Scientist: The target is a ParE-like toxin domain-containing protein from Petrotoga: MGEREENLQELSPKQLKEEIIKALENQPFPIFKRSLKNINNRNLLLKILESVLEINYDYTIGEMKTGNLRGIRAYKFIHDSVSYRLSYYVVNDGKIIITYIDIMKREDSYDNLKKYFQSRKSVLKQINEKGI

The starting nanobody, numbered sequentially along its chain, is: QVQLVESGGGLVQAGGSLRLSCAASGFTSNILATHWYRQAPGKEREWVAAIFSLQGTTHYADSVKGRFTISRDNAKNTVYLQMNSLKPEDTAVYYCNVQELLRGGNNYNYWGQGTQVTVSA

In silico complex, binder last:
Amino acid sequence: MGEREENLQELSPKQLKEEIIKALENQPFPIFKRSLKNINNRNLLLKILESVLEINYDYTIGEMKTGNLRGIRAYKFIHDSVSYRLSYYVVNDGKIIITYIDIMKREDSYDNLKKYFQSRKSVLKQINEKGI
Amino acid sequence: QVQLVESGGGLVQAGGSLRLSCAASGFTSNILATHWYRQAPGKEREWVAAIFSLQGTTHYADSVKGRFTISRDNAKNTVYLQMNSLKPEDTAVYYCNVQELLRGGNNYNYWGQGTQVTVSA
């Protein structure tokens, strides 16, 4: 066992972002890193990290989107009375593969995802067909 | 030094209840999650339940959902698994696992020695 030099409560926002990226099992979509870069509240970053680890253990806790975004899941959490969504999709190609898409406030999430995928229709089609 | 001590196992009739305890000592407040796993003879270890420290959320395997409840007593630094409506299929050694998030990005897992649960028909 290596000795720990600091706990999560002492990590800077930059260090917490590094821990979040390390907790992802696959490369996220580029907009995930962009959104994460704009977050500097430590407690929000801690909740994002915990939520990623929860999803890694049980991907079904995120609610499946309907309509044009079917196959995309969103996990909801609250920070300072604001509802956030952590979006991802999951495929089973012999093993469960989780790919994170974005972190956004709930009121923005549907429109931002639609806009993002307007130039990425082939990727969205794969998510619609294979997403579980 | 980190130590996990499970207790509360035993022999019980089908339909009965047991409460398992996982007492943790030596941790310095980096606990992210506590899990219960179980392993029956000749089978792979399977995940049973989890409780996450920051948001207090709980998760359960489908096979135990509705029958088992995981909870935490922060004053005693102890996590419990309340097992109700026990079935012979629940017979296993139950292990506590504490997950810490270390600086540098690795999750470090501590395991207890396990406690035997036997459910008779």

Colleague: All the structures and binding effects here come from computation, not measurement.

Scientist: The first round is F52R. The binder's F52, in CDR2, rests against target E50, L53 and E54. Is the variant expected to bind less well than the starting design?

Colleague: Yes, weaker binding is predicted, so the start remains the incumbent. No reliable pose emerges. Arginine might seem suited to those glutamates, but this helix surface probably prefers a flat, hydrophobic ring.

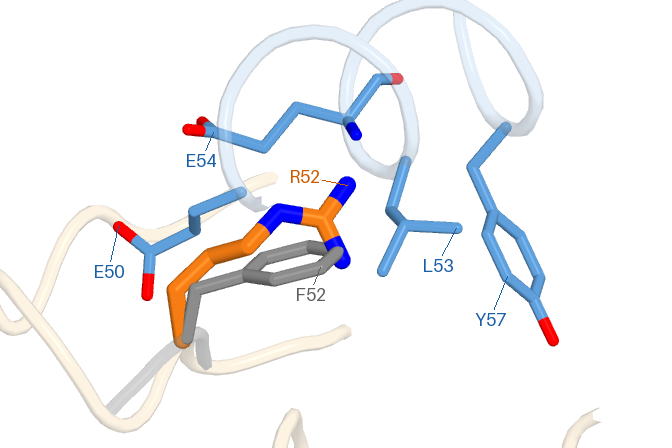
F52R is overlaid on the earlier pose near target E50, L53 and E54, with the old side chain gray, the new one orange and target residues blue. Here and below, any dashes link polar atoms that lie close in one sampled model; the text follows the consensus of the predictions, so the two can differ.

Scientist: Y108, in the binder's CDR3, has no stable contact with the target. Is Y108E predicted to hold on as well?

Colleague: No, it is predicted to hold on less well, and is dropped. Its placement is uncertain, and direct contacts don't explain the loss.

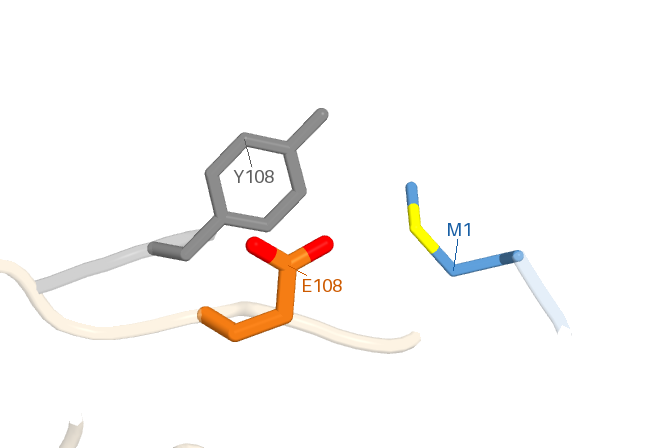
Y108E is shown with target M1.

Scientist: The binder's Q99, also in CDR3, only grazes target Y57. What happens to predicted affinity with Q99E?

Colleague: Predicted affinity rises sharply, making this the incumbent. E99 itself has no settled contact in this model. Elsewhere, binder R103 gains packing against target Q15 and a salt bridge to E18, while binder Q55 meets target K47 but loses its hydrogen bond to E54. Binder H35 and F52 release target Y57 and L53, respectively. The benefit may come from this rearrangement.

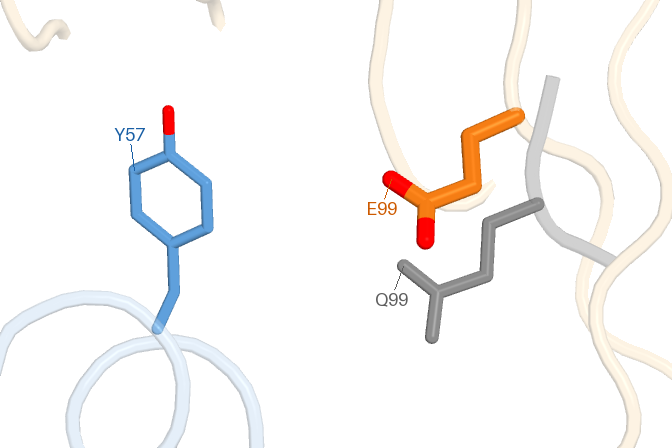
Q99E is shown beside target Y57.

Scientist: Next is N30R+Q55N. In CDR1, N30 touches target N7. In CDR2, Q55 lies against target K47 and E50 and hydrogen-bonds to E50 and S51. Is the variant expected to bind less well?

Colleague: Yes, much weaker binding is predicted, and the incumbent stays. The variant has no dependable pose. Shortening Q55 could pull its amide away from its partners, though this pair cannot assign blame to either swap.

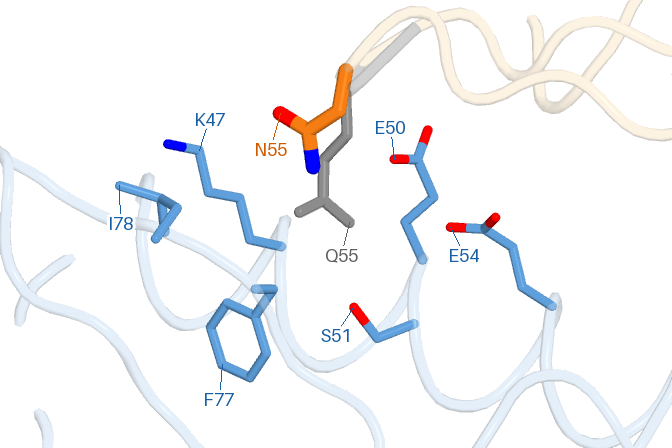
Q55N is overlaid on the earlier pose near target K47, E50 and S51.

Scientist: In CDR3, L101 sits against target L8 and L53, while binder N106 has no regular partner. Is L101V+N106S predicted to hold on as well as the incumbent?

Colleague: No, its modelled hold is weaker, so neither swap is kept. The pose shifts, V101 meets target L49 instead, and binder S29 and N30 lose target N7. Valine may be too short for this leucine patch, but its effect isn't isolated.

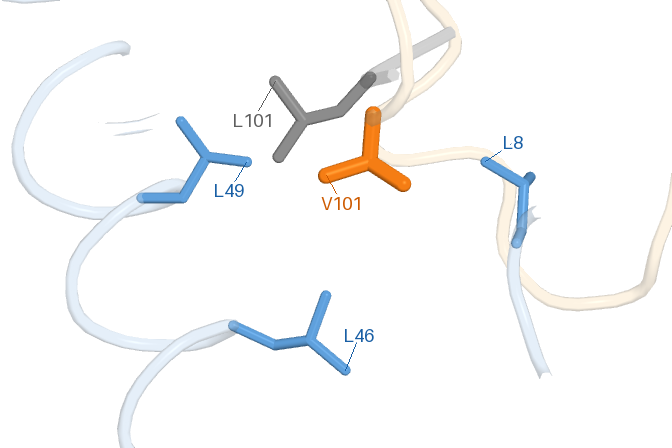
L101V is shown near target L8, L46 and L49, with the old binder laid onto the new pose.

Scientist: What happens to computed affinity with Q55L, replacing the glutamine that hydrogen-bonds to target E50 and S51?

Colleague: Computed affinity falls, and Q55 stays. Leucine lies against target K47 and F77 and keeps the backbone bond to E50, but its side chain cannot hydrogen-bond. The hydrophobic contact apparently doesn't repay that loss.

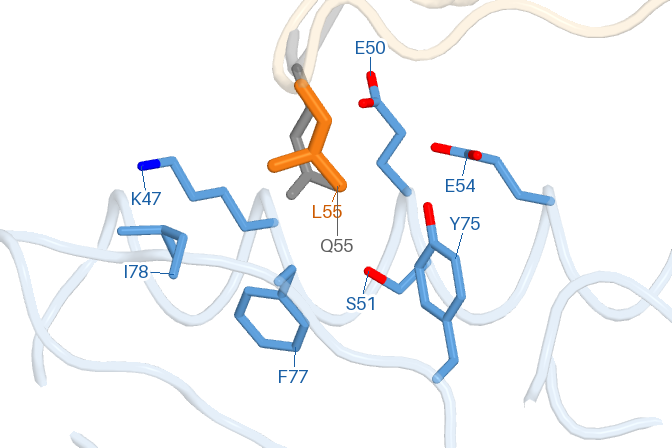
Q55L is shown among target K47, E50, S51 and F77.

Scientist: The neighbouring binder residue, L54, leans on target L46 and K47, with a backbone hydrogen bond to E50. Would L54I be expected to bind less well?

Colleague: No, better binding is expected, and it joins Q99E in the incumbent. Isoleucine keeps those contacts and adds packing against target E50. Branching closer to the backbone probably fits this stretch of helix more snugly.

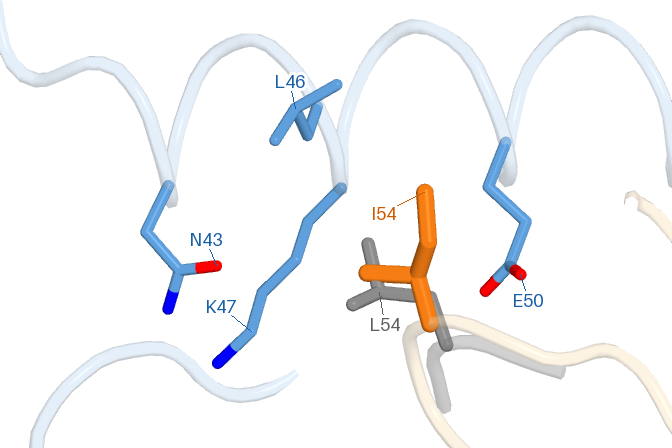
L54I is shown against target L46, K47 and E50.

Scientist: G105 in CDR3 just brushes target E19. Does G105S, as modelled, still hold on as well?

Colleague: Yes, about as well in the prediction, so the incumbent is unchanged. Serine skims target E19, K22 and A23, and binder R103 gains contact with target E6. There seems to be room for a small side chain, but little reward.

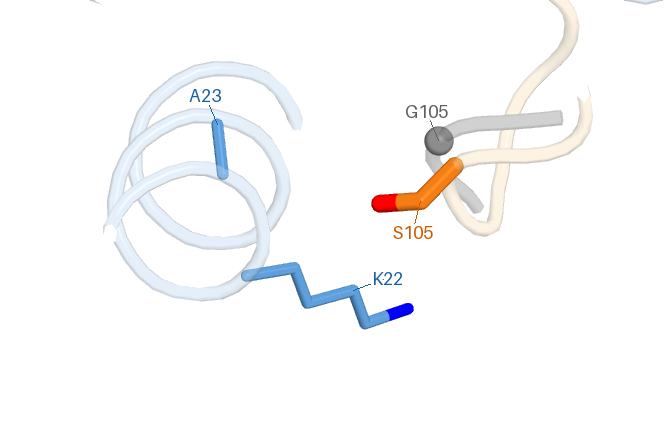
G105S is shown near target K22 and A23.

Scientist: S29 in CDR1 hydrogen-bonds to target N7. What does S29I do to modelled affinity?

Colleague: Predicted affinity holds roughly steady, and S29 is retained. Isoleucine rests against target N7, and binder N30 picks up packing with target L8. Those contacts plausibly offset the missing hydrogen bond.

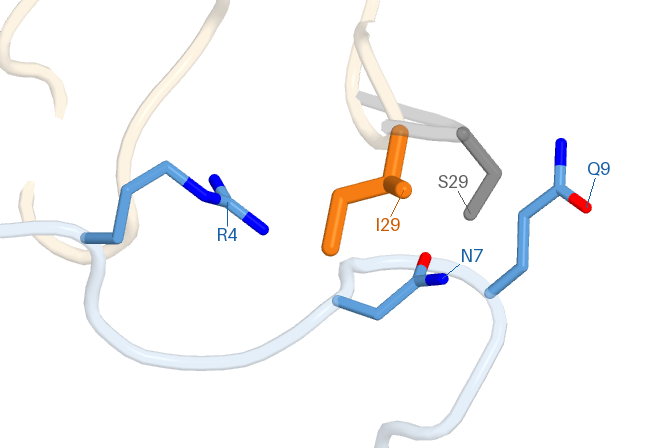
S29I is shown with target R4, N7 and Q9.

Scientist: Binder I54 covers target L46, K47 and E50, and its backbone bonds to E50. Is I54A expected to bind less well?

Colleague: Yes, far weaker binding is predicted, so isoleucine stays. Alanine keeps only the packing against target E50, which binder F52 now loses. New hydrogen bonds appear elsewhere, including binder Q55 to target Y75, while others vanish. Taken with leucine's showing, this suggests position 54 needs both hydrophobic bulk and a suitable shape.

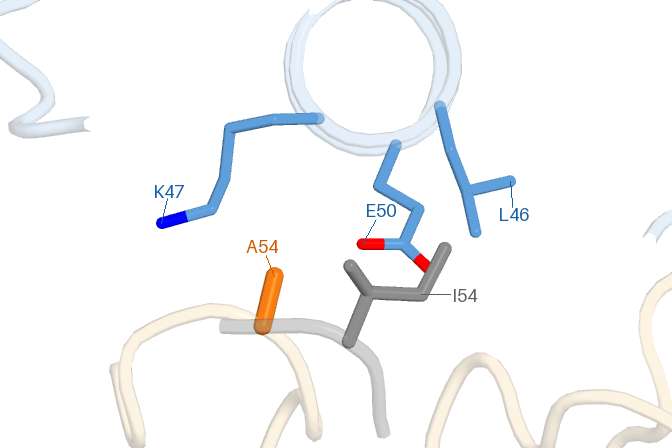
I54A is shown beside target L46, K47 and E50.

Scientist: Now F52H+S53T in CDR2. F52 lies across target E50, E54 and Y57, and the backbone of binder S53 bonds to target E50. Is the variant predicted to hold on as well?

Colleague: No, its predicted hold is far weaker, and both swaps are discarded. No trustworthy pose is found. Histidine's smaller, more polar ring may pack poorly, or threonine may crowd the loop, but the effects can't be separated.

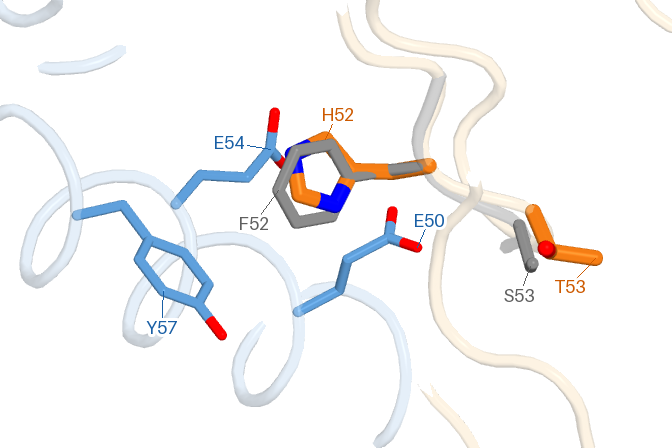
F52H+S53T is overlaid on the earlier pose near target E50, E54 and Y57.

Scientist: What happens to predicted affinity with Q55N alone? Q55 now hydrogen-bonds to the backbone of target K47 as well as to E50 and S51.

Colleague: Computed affinity falls steeply, and the incumbent stands. The binding arrangement is unresolved. Asparagine offers the same amide on an arm one carbon shorter, so reach probably matters alongside polarity. This swap could be enough to account for the N30R+Q55N result.

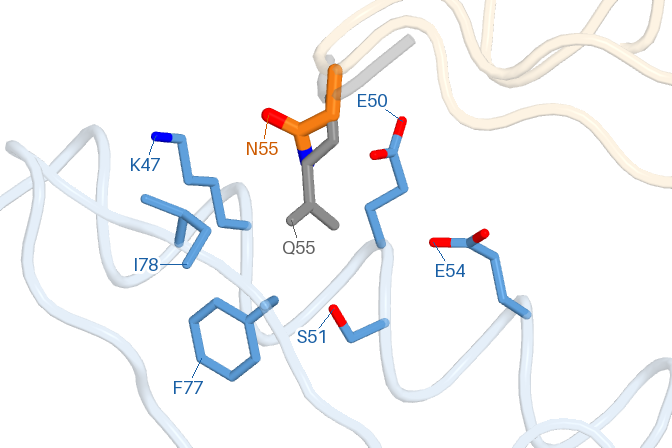
Q55N is laid onto the earlier pose beside target K47, E50, S51 and E54.

Scientist: Binder N30 touches target N7 and bonds to the backbone of L8. In the incumbent's model, binder E99 now lies against target Y57 and hydrogen-bonds to it. Would N30H+E99D be expected to bind less well?

Colleague: Yes, much weaker binding is predicted, so neither is adopted. The pose moves, and H30 only grazes target E5. D99 keeps the bond to target Y57 without the packing, and binder I54 loses target L46. Either a lost CDR1 anchor or the shorter acid could be displacing the binder.

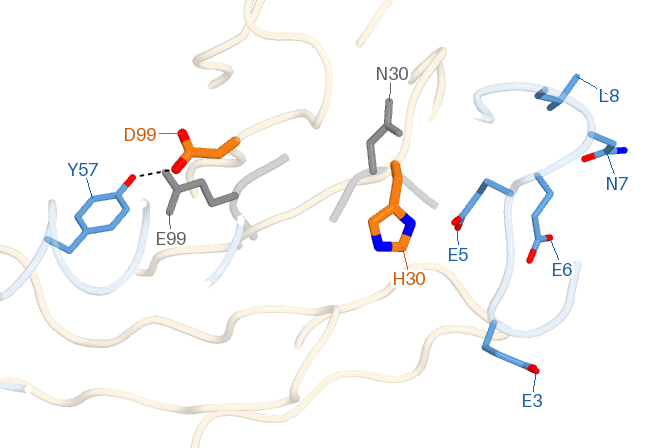
N30H+E99D is shown with target E5, N7, L8 and Y57.

Scientist: E99L changes only the binder glutamate that meets target Y57. Is it predicted to hold on as well as the incumbent?

Colleague: No, it is modelled as holding on far less well, and E99 remains. The variant can't be placed with confidence. Leucine offers no hydrogen bond to the tyrosine hydroxyl, and since glutamine also trails glutamate, the negative charge probably matters too.

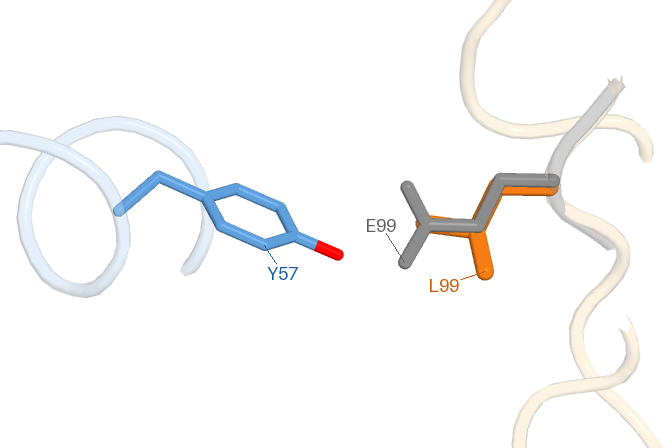
E99L is overlaid on the earlier pose beside target Y57.

Scientist: In CDR3, N106 still lacks a consistent partner, and N107 scarcely reaches target Y57. What happens to computed affinity with N106R+N107T?

Colleague: Predicted affinity rises, and both swaps enter the incumbent. Neither new residue makes a lasting target contact, and binder R103 loses target Q15 and E18, so contacts don't explain the gain. Attraction to an acidic surface or a better loop shape is possible, but neither swap can be credited alone.

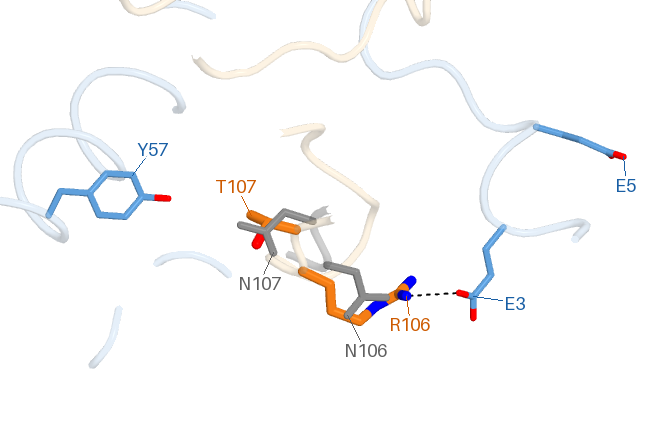
N106R+N107T is shown with target E3, E5 and Y57.

Scientist: L32 in CDR1 touches target L53, and L101 in CDR3 nestles among target L8, L49 and L53. Is L32F+L101F expected to bind less well?

Colleague: Yes, far weaker binding is predicted, and both leucines stay. The rings keep those partners, with F32 adding target E50 and F101 adding target E19, so lost contacts aren't the explanation. One or both rings may crowd the interface or shield an acid from water.

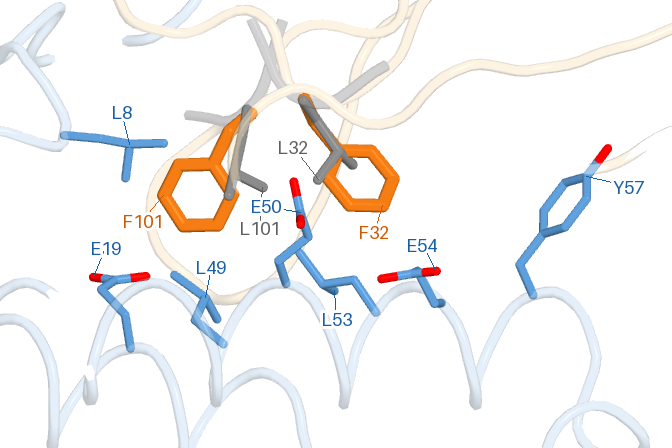
L32F+L101F is shown among target L8, E19, L49, E50 and L53.

Scientist: Which design is best overall?

Colleague: The one carrying L54I+Q99E+N106R+N107T, which has a confidently modelled interface and is predicted to bind far better than the start: QVQLVESGGGLVQAGGSLRLSCAASGFTSNILATHWYRQAPGKEREWVAAIFSIQGTTHYADSVKGRFTISRDNAKNTVYLQMNSLKPEDTAVYYCNVEELLRGGRTYNYWGQGTQVTVSA

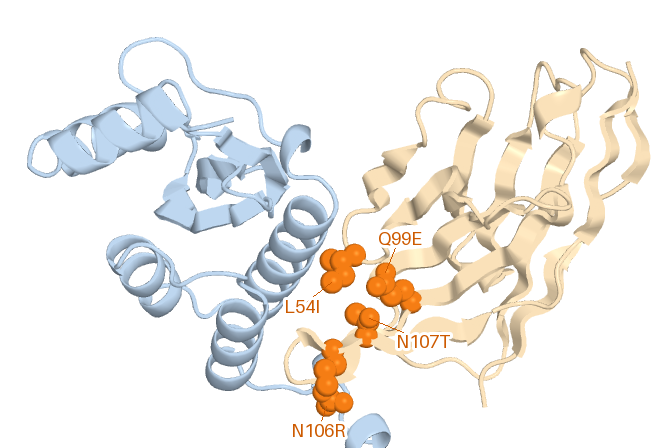
The whole final complex is shown with the target pale blue, the binder pale orange and side chains that differ from the start as orange spheres.

Scientist: What does this target want from a binder?

Colleague: The predictions favor a CDR2 fitted closely to the helix around target E50. That means phenylalanine at binder position 52, a bulky branched hydrophobe at 54, preferably isoleucine, and glutamine's long amide at 55. Binder T57 and H59 also hydrogen-bond to target E54, though neither is varied.

In CDR3, they favor glutamate at 99, facing target Y57, and the binder's R106 and T107 pair, the latter for unclear reasons. Binder L32 and L101 cover the target's leucine patch, where paired swaps tentatively suggest keeping leucine's size. Binder E100 forms a salt bridge with target R4, as binder R103 does with target E6 and E19.

Binder positions 29 and 105 tolerate the swaps tried. The predictions argue against shortening 54 or 55, putting leucine at 55 or 99, and introducing arginine at 52 or glutamate at 108.